# Mutations in a minibinder against a HigA antidote protein

Target, a HigA-family addiction module antidote protein or one domain of it: MKKKLHPVHPGEVLWEEFLKPMGISQNRLAVNIGVPPRRINEIVLGKRGITADTALRLAKFFGASAEFWLGLQSQYDLDVTAEELGERLEQEVRAYANAV

Starting 63-residue minibinder: MKIIESFRKFLEYRAAAEKSPEAAEAYLDRLAEELGDPYRAYRGEIVFGFLLKDEQFNNLLDQ

The two are predicted to dock like this:
């Protein structure tokens, strides 16, 4: 039986690794970074991705880089897309080095 | 500012990684056993990997 590990959404990281441990509410974060509270809530719930705009605001607030947040988003997107593609990526794409 | 207290486990991971990749992996294995949840361990590994490379964040923690 293989173990199934779901892709990690950057909103889950924001909530579980930053806001919760630091005792910061979603509303307080939204006010401090100048965005609507609904945007933070949707990100935390995994309904909205982290854009460059949000990444810059989060980086300024927490002190991590914007690249940290965008990197999390990129890894999530790759994980989800790789799962959706399955074997299709290998079947549909020829690597340049292996092309005949 | 209490940010250092919030990231104590990352600092422990970073210290292990400074010794060797094997020490960092051993730390993550112990953390996974303590959590009892392979998903939380997996999430932590991803976060710690990105934080380890984040020069800006590490400079902040070292102040």
């Amino acid at each position: 039986m293989k173990k199934k590990l779901h892709p990690v959404h950057p909103g889950e990281v924001l909530w579980e690794e930053f806001l919760k441990p630091m005792g910061i509410s979603q509303n307080r974060l939204a006010v401090n970074i100048g965005v609507p509270p609904r945007r933070i809530n949707e990100i935390v719930l995994g309904k909205r991705g982290i854009t460059a705009d949000t990444a810059l605001r989060l980086a300024k607030f927490f002190g991590a880089s914007a690249e940290f947040w965008l990197g999390l988003q990129s890894q999530y997107d790759l994980d989800v897309t790789a799962e959706e593609l399955g074997e299709r990526l290998e079947q549909e794409v020829r690597a340049y080095a292996n092309a005949v | 500012m209490k940010i250092i207290e919030s990231f104590r486990k990352f600092l422990e991971y970073r210290a292990a990684a400074e010794k060797s990749p094997e020490a960092a992996e051993a730390y993550l294995d112990r953390l996974a056993e303590e959590l009892g949840d392979p998903y939380r361990a997996y999430r932590g590994e991803i976060v710690f990997g990105f934080l380890l490379k984040d020069e800006q964040f590490n400079n902040l923690l070292d102040q």

All structures and outcomes here came from computer prediction and may differ from real binding.

The site combined a nonpolar surface (the target's Val8, Val13, Phe68 and Leu72), an acidic stretch (Glu12, Glu16 and Glu17) and a loop from Gly63 to Ser65. The binder's third helix lay across the first two, while the following loop and fourth helix met the target loop. The binder's N-terminal region touched the target's Phe18 and Met22.

Each mutation was made in the binder and judged against the working design, the best one so far.

## Arginine in place of Leu51

Leu51, in the third helix, rested against the target's Phe68. With arginine there, the design ranked far lower and had no dependable placement on the target. A charged group probably suited this nonpolar contact poorly.

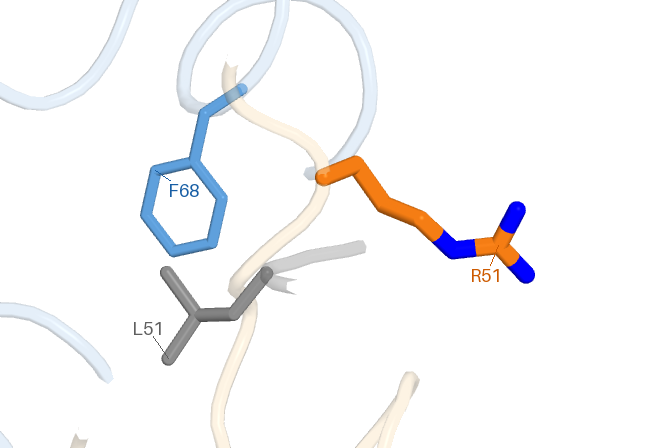
Arginine in place of Leu51 near target Phe68, overlaid on the earlier design's pose, with the old side chain gray, the new one orange and the target blue. The close-ups each come from a single predicted structure, whose polar contacts are dashed; the text goes by what most predictions agree on, which may be fewer bonds.

## Asparagine in place of Gln56

Gln56, in the fourth helix, touched the target's Ser65. The asparagine design underperformed badly in silico, and its binding mode was uncertain. Asparagine keeps the amide but is one carbon shorter and less favorable in helices, so reach or helix stability may have suffered.

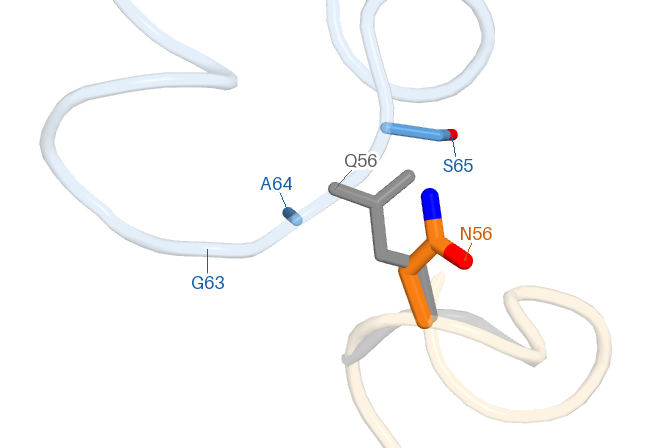
Asparagine in place of Gln56, with target Gly63, Ala64 and Ser65.

## Arginine in place of Tyr42

Tyr42 extended from the third helix to the target's Leu5 and Val8. Arginine left the ranking about level, and tyrosine stayed. The new side chain kept only the Leu5 contact, and the binder's Pro38 also met Leu5. Arginine's long stem and flat tip may have partly stood in for the ring.

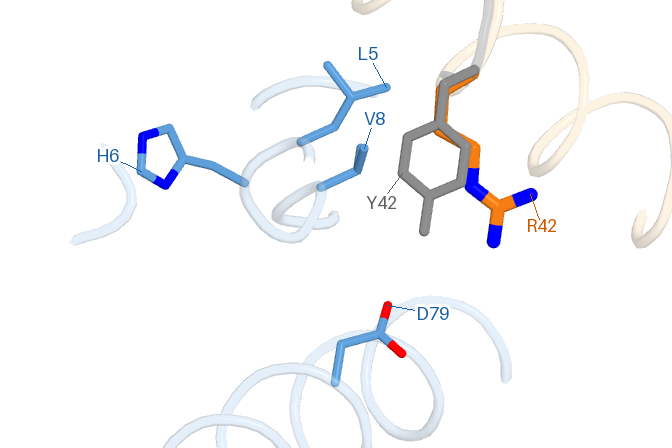
Arginine in place of Tyr42, with target Leu5, His6, Val8 and Asp79.

## Valine in place of Gln56

This mutation put a small, branched side chain where glutamine touched the target's Ser65. It was predicted to destabilize the complex severely, and no reliable arrangement emerged. Valine, like asparagine, is shorter than glutamine and a weaker helix former, so the same explanations could apply.

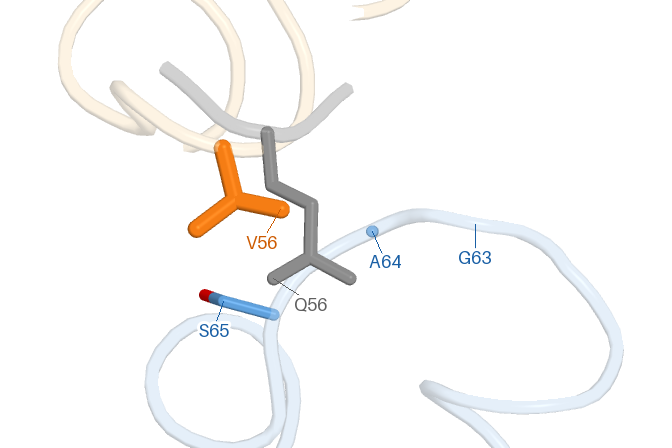
Valine in place of Gln56, beside target Gly63, Ala64 and Ser65.

## Histidine in place of Arg43

Arg43, in the third helix, lay against the target's Val8, Glu12 and Glu16 and formed salt bridges with Glu12 and Glu17. Histidine was far inferior by the score. It touched Val8, Val13 and Glu17, hydrogen bonding to the last, while the binder's Arg40 gained a salt bridge to Glu17. A short, mostly neutral ring apparently could not replace a cation spanning two glutamates.

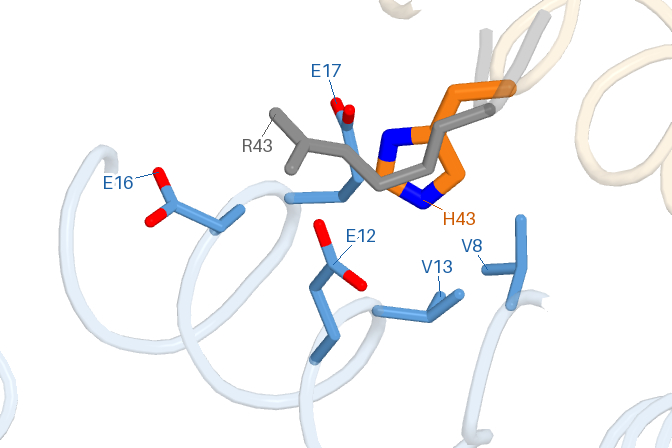
Histidine in place of Arg43, with target Val8, Glu12, Val13, Glu16 and Glu17.

## Leucine in place of Arg43

Leucine removed the charge that paired with the target's Glu12 and Glu17. This was expected to hurt greatly. Leu43 still touched the target's Val8 and Glu16 but made no salt bridges, the likeliest cause of the drop. Nearby, the binder's Tyr39 lost target Val8, and Tyr42 picked up target Lys4.

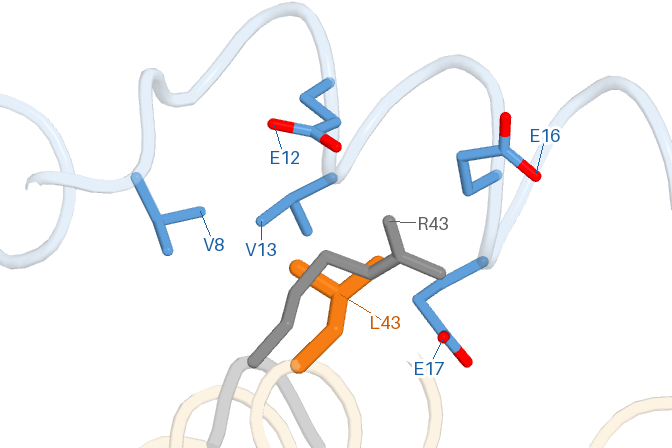
Leucine in place of Arg43, among target Val8, Glu12, Val13, Glu16 and Glu17.

## Leucine in place of Tyr42

Here a compact aliphatic side chain replaced the ring lying on the target's Leu5 and Val8. The design fell far down the ranking, with no trustworthy model of the complex. Since arginine had been tolerated, length or a flat end group seemed to matter more than hydrophobicity.

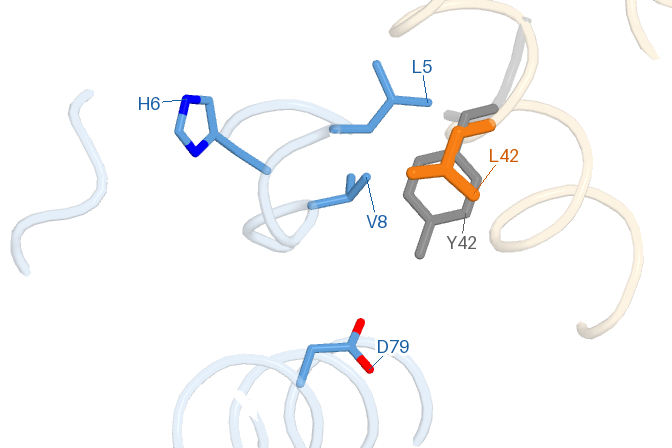
Leucine in place of Tyr42, near target Leu5, His6, Val8 and Asp79.

## Lysine in place of Leu51

Lysine brought a flexible chain and an amine to leucine's contact with the target's Phe68. A large destabilization was predicted, and the binder's position became uncertain. Both cations had now fared alike, suggesting a high cost for burying charge here.

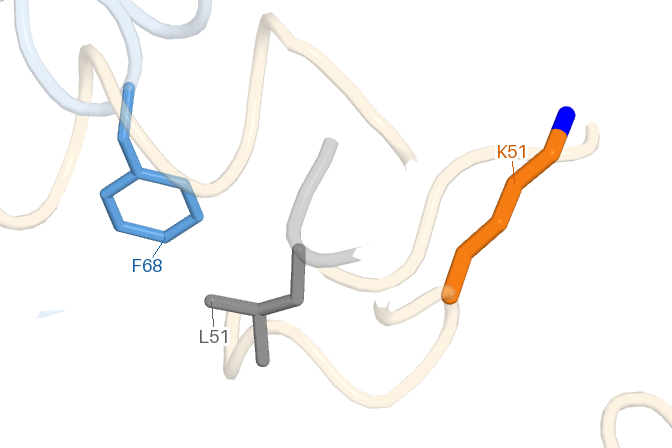
Lysine in place of Leu51 near target Phe68, superimposed on the earlier design's pose.

## Leucine in place of Gly44

Gly44, within the third helix, had no consistent contact with the target. The leucine design outperformed the starting sequence in silico and became the working design. Leu44 reached the target's Glu17. Beyond that added contact, replacing a flexible glycine with a good helix former may have steadied the main binding helix.

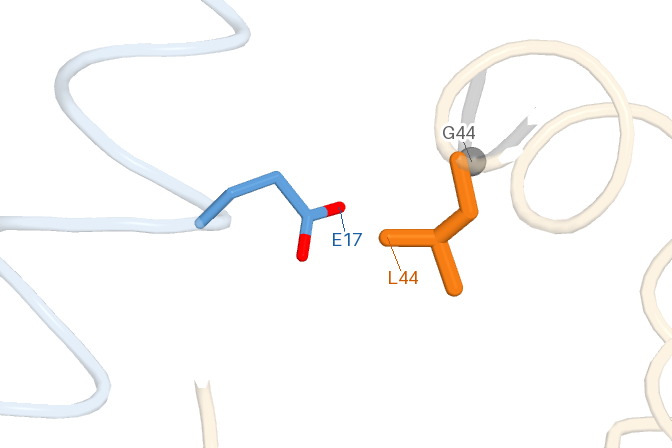
Leucine in place of Gly44, with target Glu17.

## Isoleucine in place of Arg43

In the new working design, Arg43 also touched the target's Val13 and retained both salt bridges. Isoleucine ranked much lower. It contacted only the target's Val8 and Glu12. As with leucine, a hydrocarbon side chain presumably left the glutamates short of a charged partner.

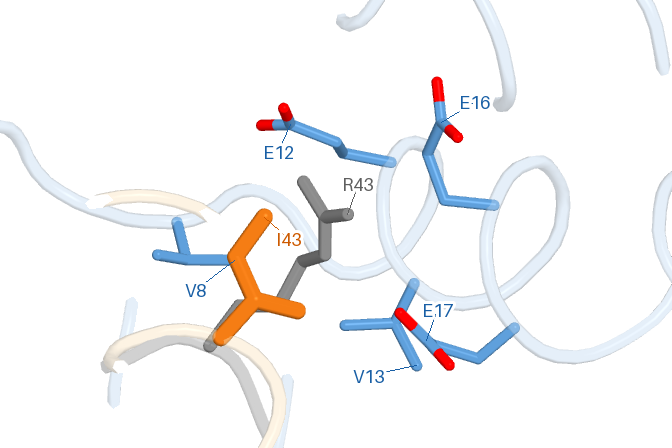
Isoleucine in place of Arg43, with target Val8, Glu12, Val13, Glu16 and Glu17.

## Isoleucine in place of Lys2

The binder's Lys2, in the N-terminal loop, leaned on the target's Met22. Isoleucine was expected to help, and it joined Leu44 in the working design. Ile2 made no persistent contact with the target, so the contacts did not explain the gain.

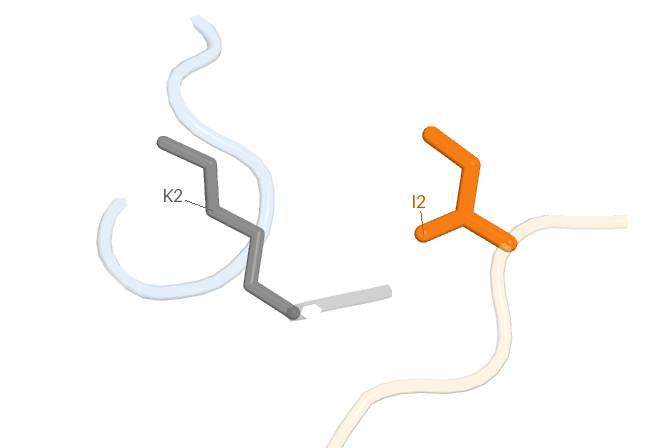
Isoleucine in place of the binder's Lys2, with the old binder overlaid on the new pose and no target residue near enough to draw.

## Arginine in place of Tyr39

Tyr39, in the third helix, covered the target's Leu5, His6, Val8 and Glu12 and hydrogen bonded to Glu12. By the score, arginine was much inferior. It formed a salt bridge with Glu12 and hydrogen bonds to the backbone of the target's His6 and Pro7, but the ring's packing was gone. The binder's first three residues also took over from Ile4 and Phe7 on target Phe18, Pro21 and Met22. The new polar bonds apparently could not offset these changes.

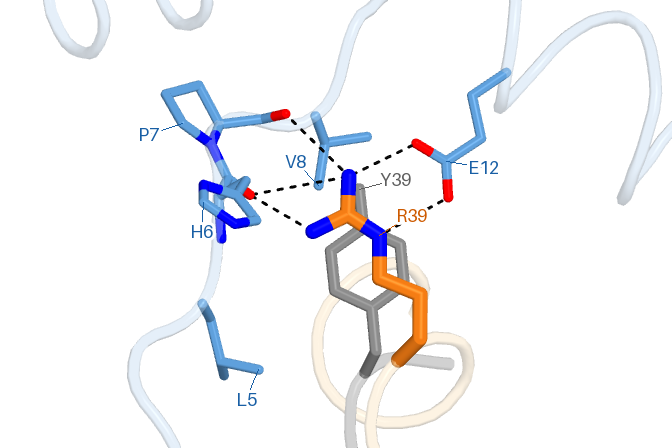
Arginine in place of Tyr39, with target Leu5, His6, Pro7, Val8 and Glu12.

## Lysine in place of Arg8

Arg8, in the first helix, had no regular partner on the target. Lysine made no appreciable difference in silico and was not kept. It too stayed clear of the target, although the binder's Tyr39 gained a hydrogen bond to target His6. Swapping cations away from the interface probably changed little.

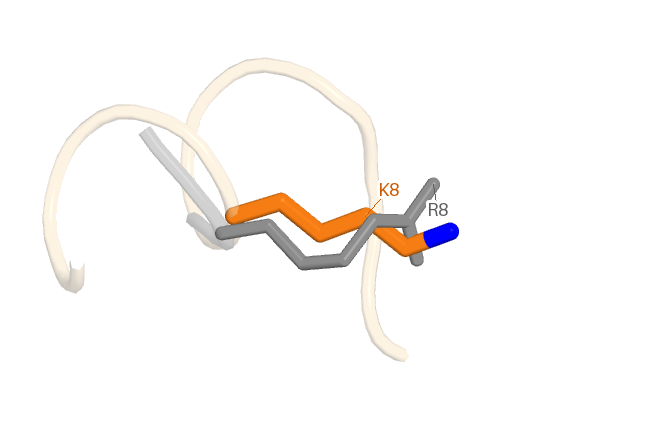
Lysine in place of Arg8, with no target residue close enough to show.

## Lysine in place of Arg43

Lysine preserved the positive charge facing the target's Glu12 and Glu17. The design ranked lower, though by less than the other replacements here. Lys43 formed salt bridges with the target's Glu12, Glu16 and Glu17 and touched Val8 and Val13, while the binder's Ser6 hydrogen bonded to Glu17. Charge thus seemed to supply much of what the position needed, with arginine's broad guanidinium group perhaps fitting better than a single amine.

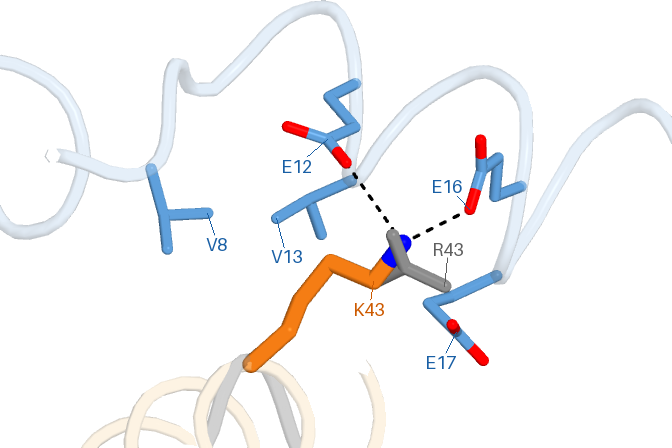
Lysine in place of Arg43, facing target Val8, Glu12, Val13, Glu16 and Glu17.

## Leucine in place of Asp54

Asp54, in the loop after the third helix, touched the target's Ala64 and Ser65 and hydrogen bonded to Ser65 through both backbone and side chain. The leucine mutation was predicted to be strongly destabilizing. No convincing bound position remained, plausibly because leucine's side chain cannot accept hydrogen bonds.

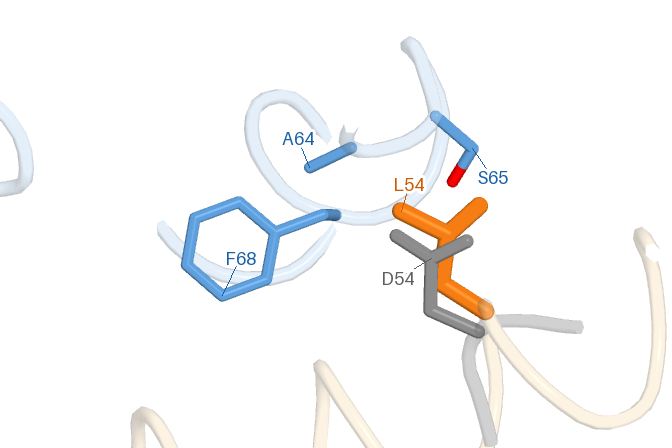
Leucine in place of Asp54, overlaid on the earlier design's pose, with target Ala64, Ser65 and Phe68.

## Asparagine in place of Asp54

Asparagine offered a neutral group of similar shape to the aspartate bonded to the target's Ser65. It underperformed by a wide margin in silico. Asn54 lost the Ser65 bonds and lay against the target's Glu67 and Phe68 instead. Together with leucine, this suggested a need for the carboxylate, whose two oxygens can both accept hydrogen bonds.

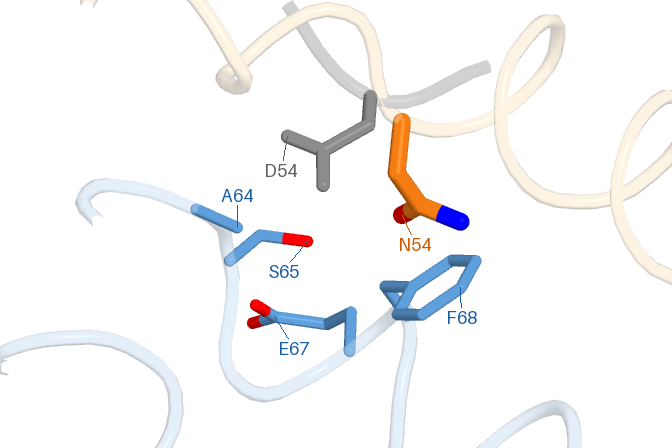
Asparagine in place of Asp54, with target Ala64, Ser65, Glu67 and Phe68.

## Threonine in place of Ile4

Ile4, in the N-terminal loop, sat against the target's Pro21 and Met22. Threonine proved superior by the score and was carried forward with Ile2 and Leu44. Thr4 kept both contacts, and Ile2 now reached target Met22. The binder's Ser6 gained a hydrogen bond to target Glu17, while Arg40 and Leu44 lost touch with that residue. The smaller, polar side chain may have let the N-terminus settle better, though these mixed changes pointed to no single cause.

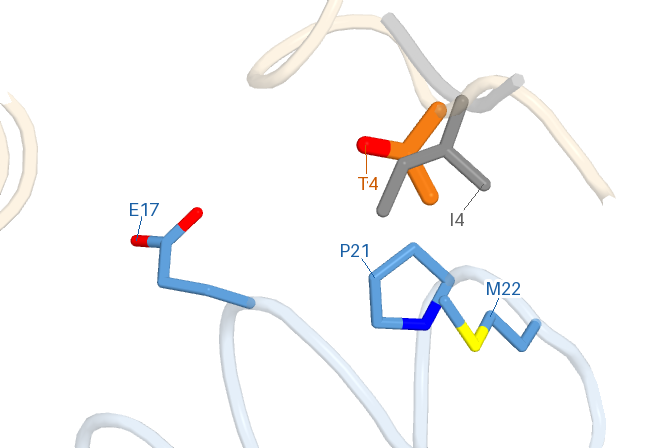
Threonine in place of Ile4, with target Glu17, Pro21 and Met22.

## Tyrosine in place of Phe7

Phe7, in the first helix, nestled against the target's Phe18 and Met22. Adding a hydroxyl to the ring was expected to hurt substantially. Tyr7 held no stable target contact, although Leu44 regained target Glu17. The nonpolar patch probably could not accommodate the hydroxyl, and phenylalanine stayed.

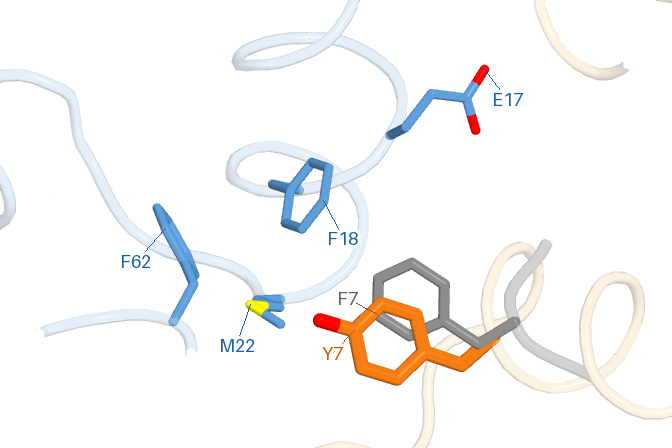
Tyrosine in place of Phe7, with target Glu17, Phe18, Met22 and Phe62.

## The final design

The best design overall carried isoleucine in place of Lys2, threonine in place of Ile4 and leucine in place of Gly44. It ranked far above the start, and its interface was predicted with confidence.

Final sequence: MIITESFRKFLEYRAAAEKSPEAAEAYLDRLAEELGDPYRAYRLEIVFGFLLKDEQFNNLLDQ

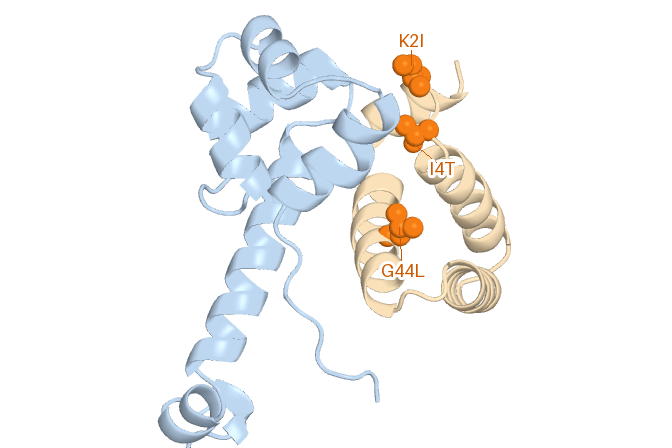
The final complex, with the target pale blue, the binder pale orange and side chains that differ from the start as orange spheres.

## What the target wants from a binder

The predictions favored a central helix matched to both the acidic and nonpolar parts of the site. Arg43 suited the target's Glu12 and Glu17, with lysine second best and uncharged residues far behind. Position 39 favored tyrosine over arginine, combining packing with a hydrogen bond. Position 42 accepted long tyrosine or arginine beside target Leu5, but not leucine. Nonpolar Leu51 suited target Phe68. The binder's Ile46, Val47 and Phe50 extended that nonpolar face, and Glu45 paired with target Lys2, though none of these four was varied.

At the target's Ser65, the predictions favored the Asp54 carboxylate and the full length of Gln56. At the target's Phe18 and Met22, they preferred the unsubstituted ring of Phe7.

The predicted gains came from the margins: leucine for a helical glycine, and isoleucine and threonine in the N-terminal loop. The changes to avoid were a positive charge at 51, a hydroxyl on Phe7, shorter side chains at 42 or 56, and loss of the ring at 39 or the charge at 43 or 54.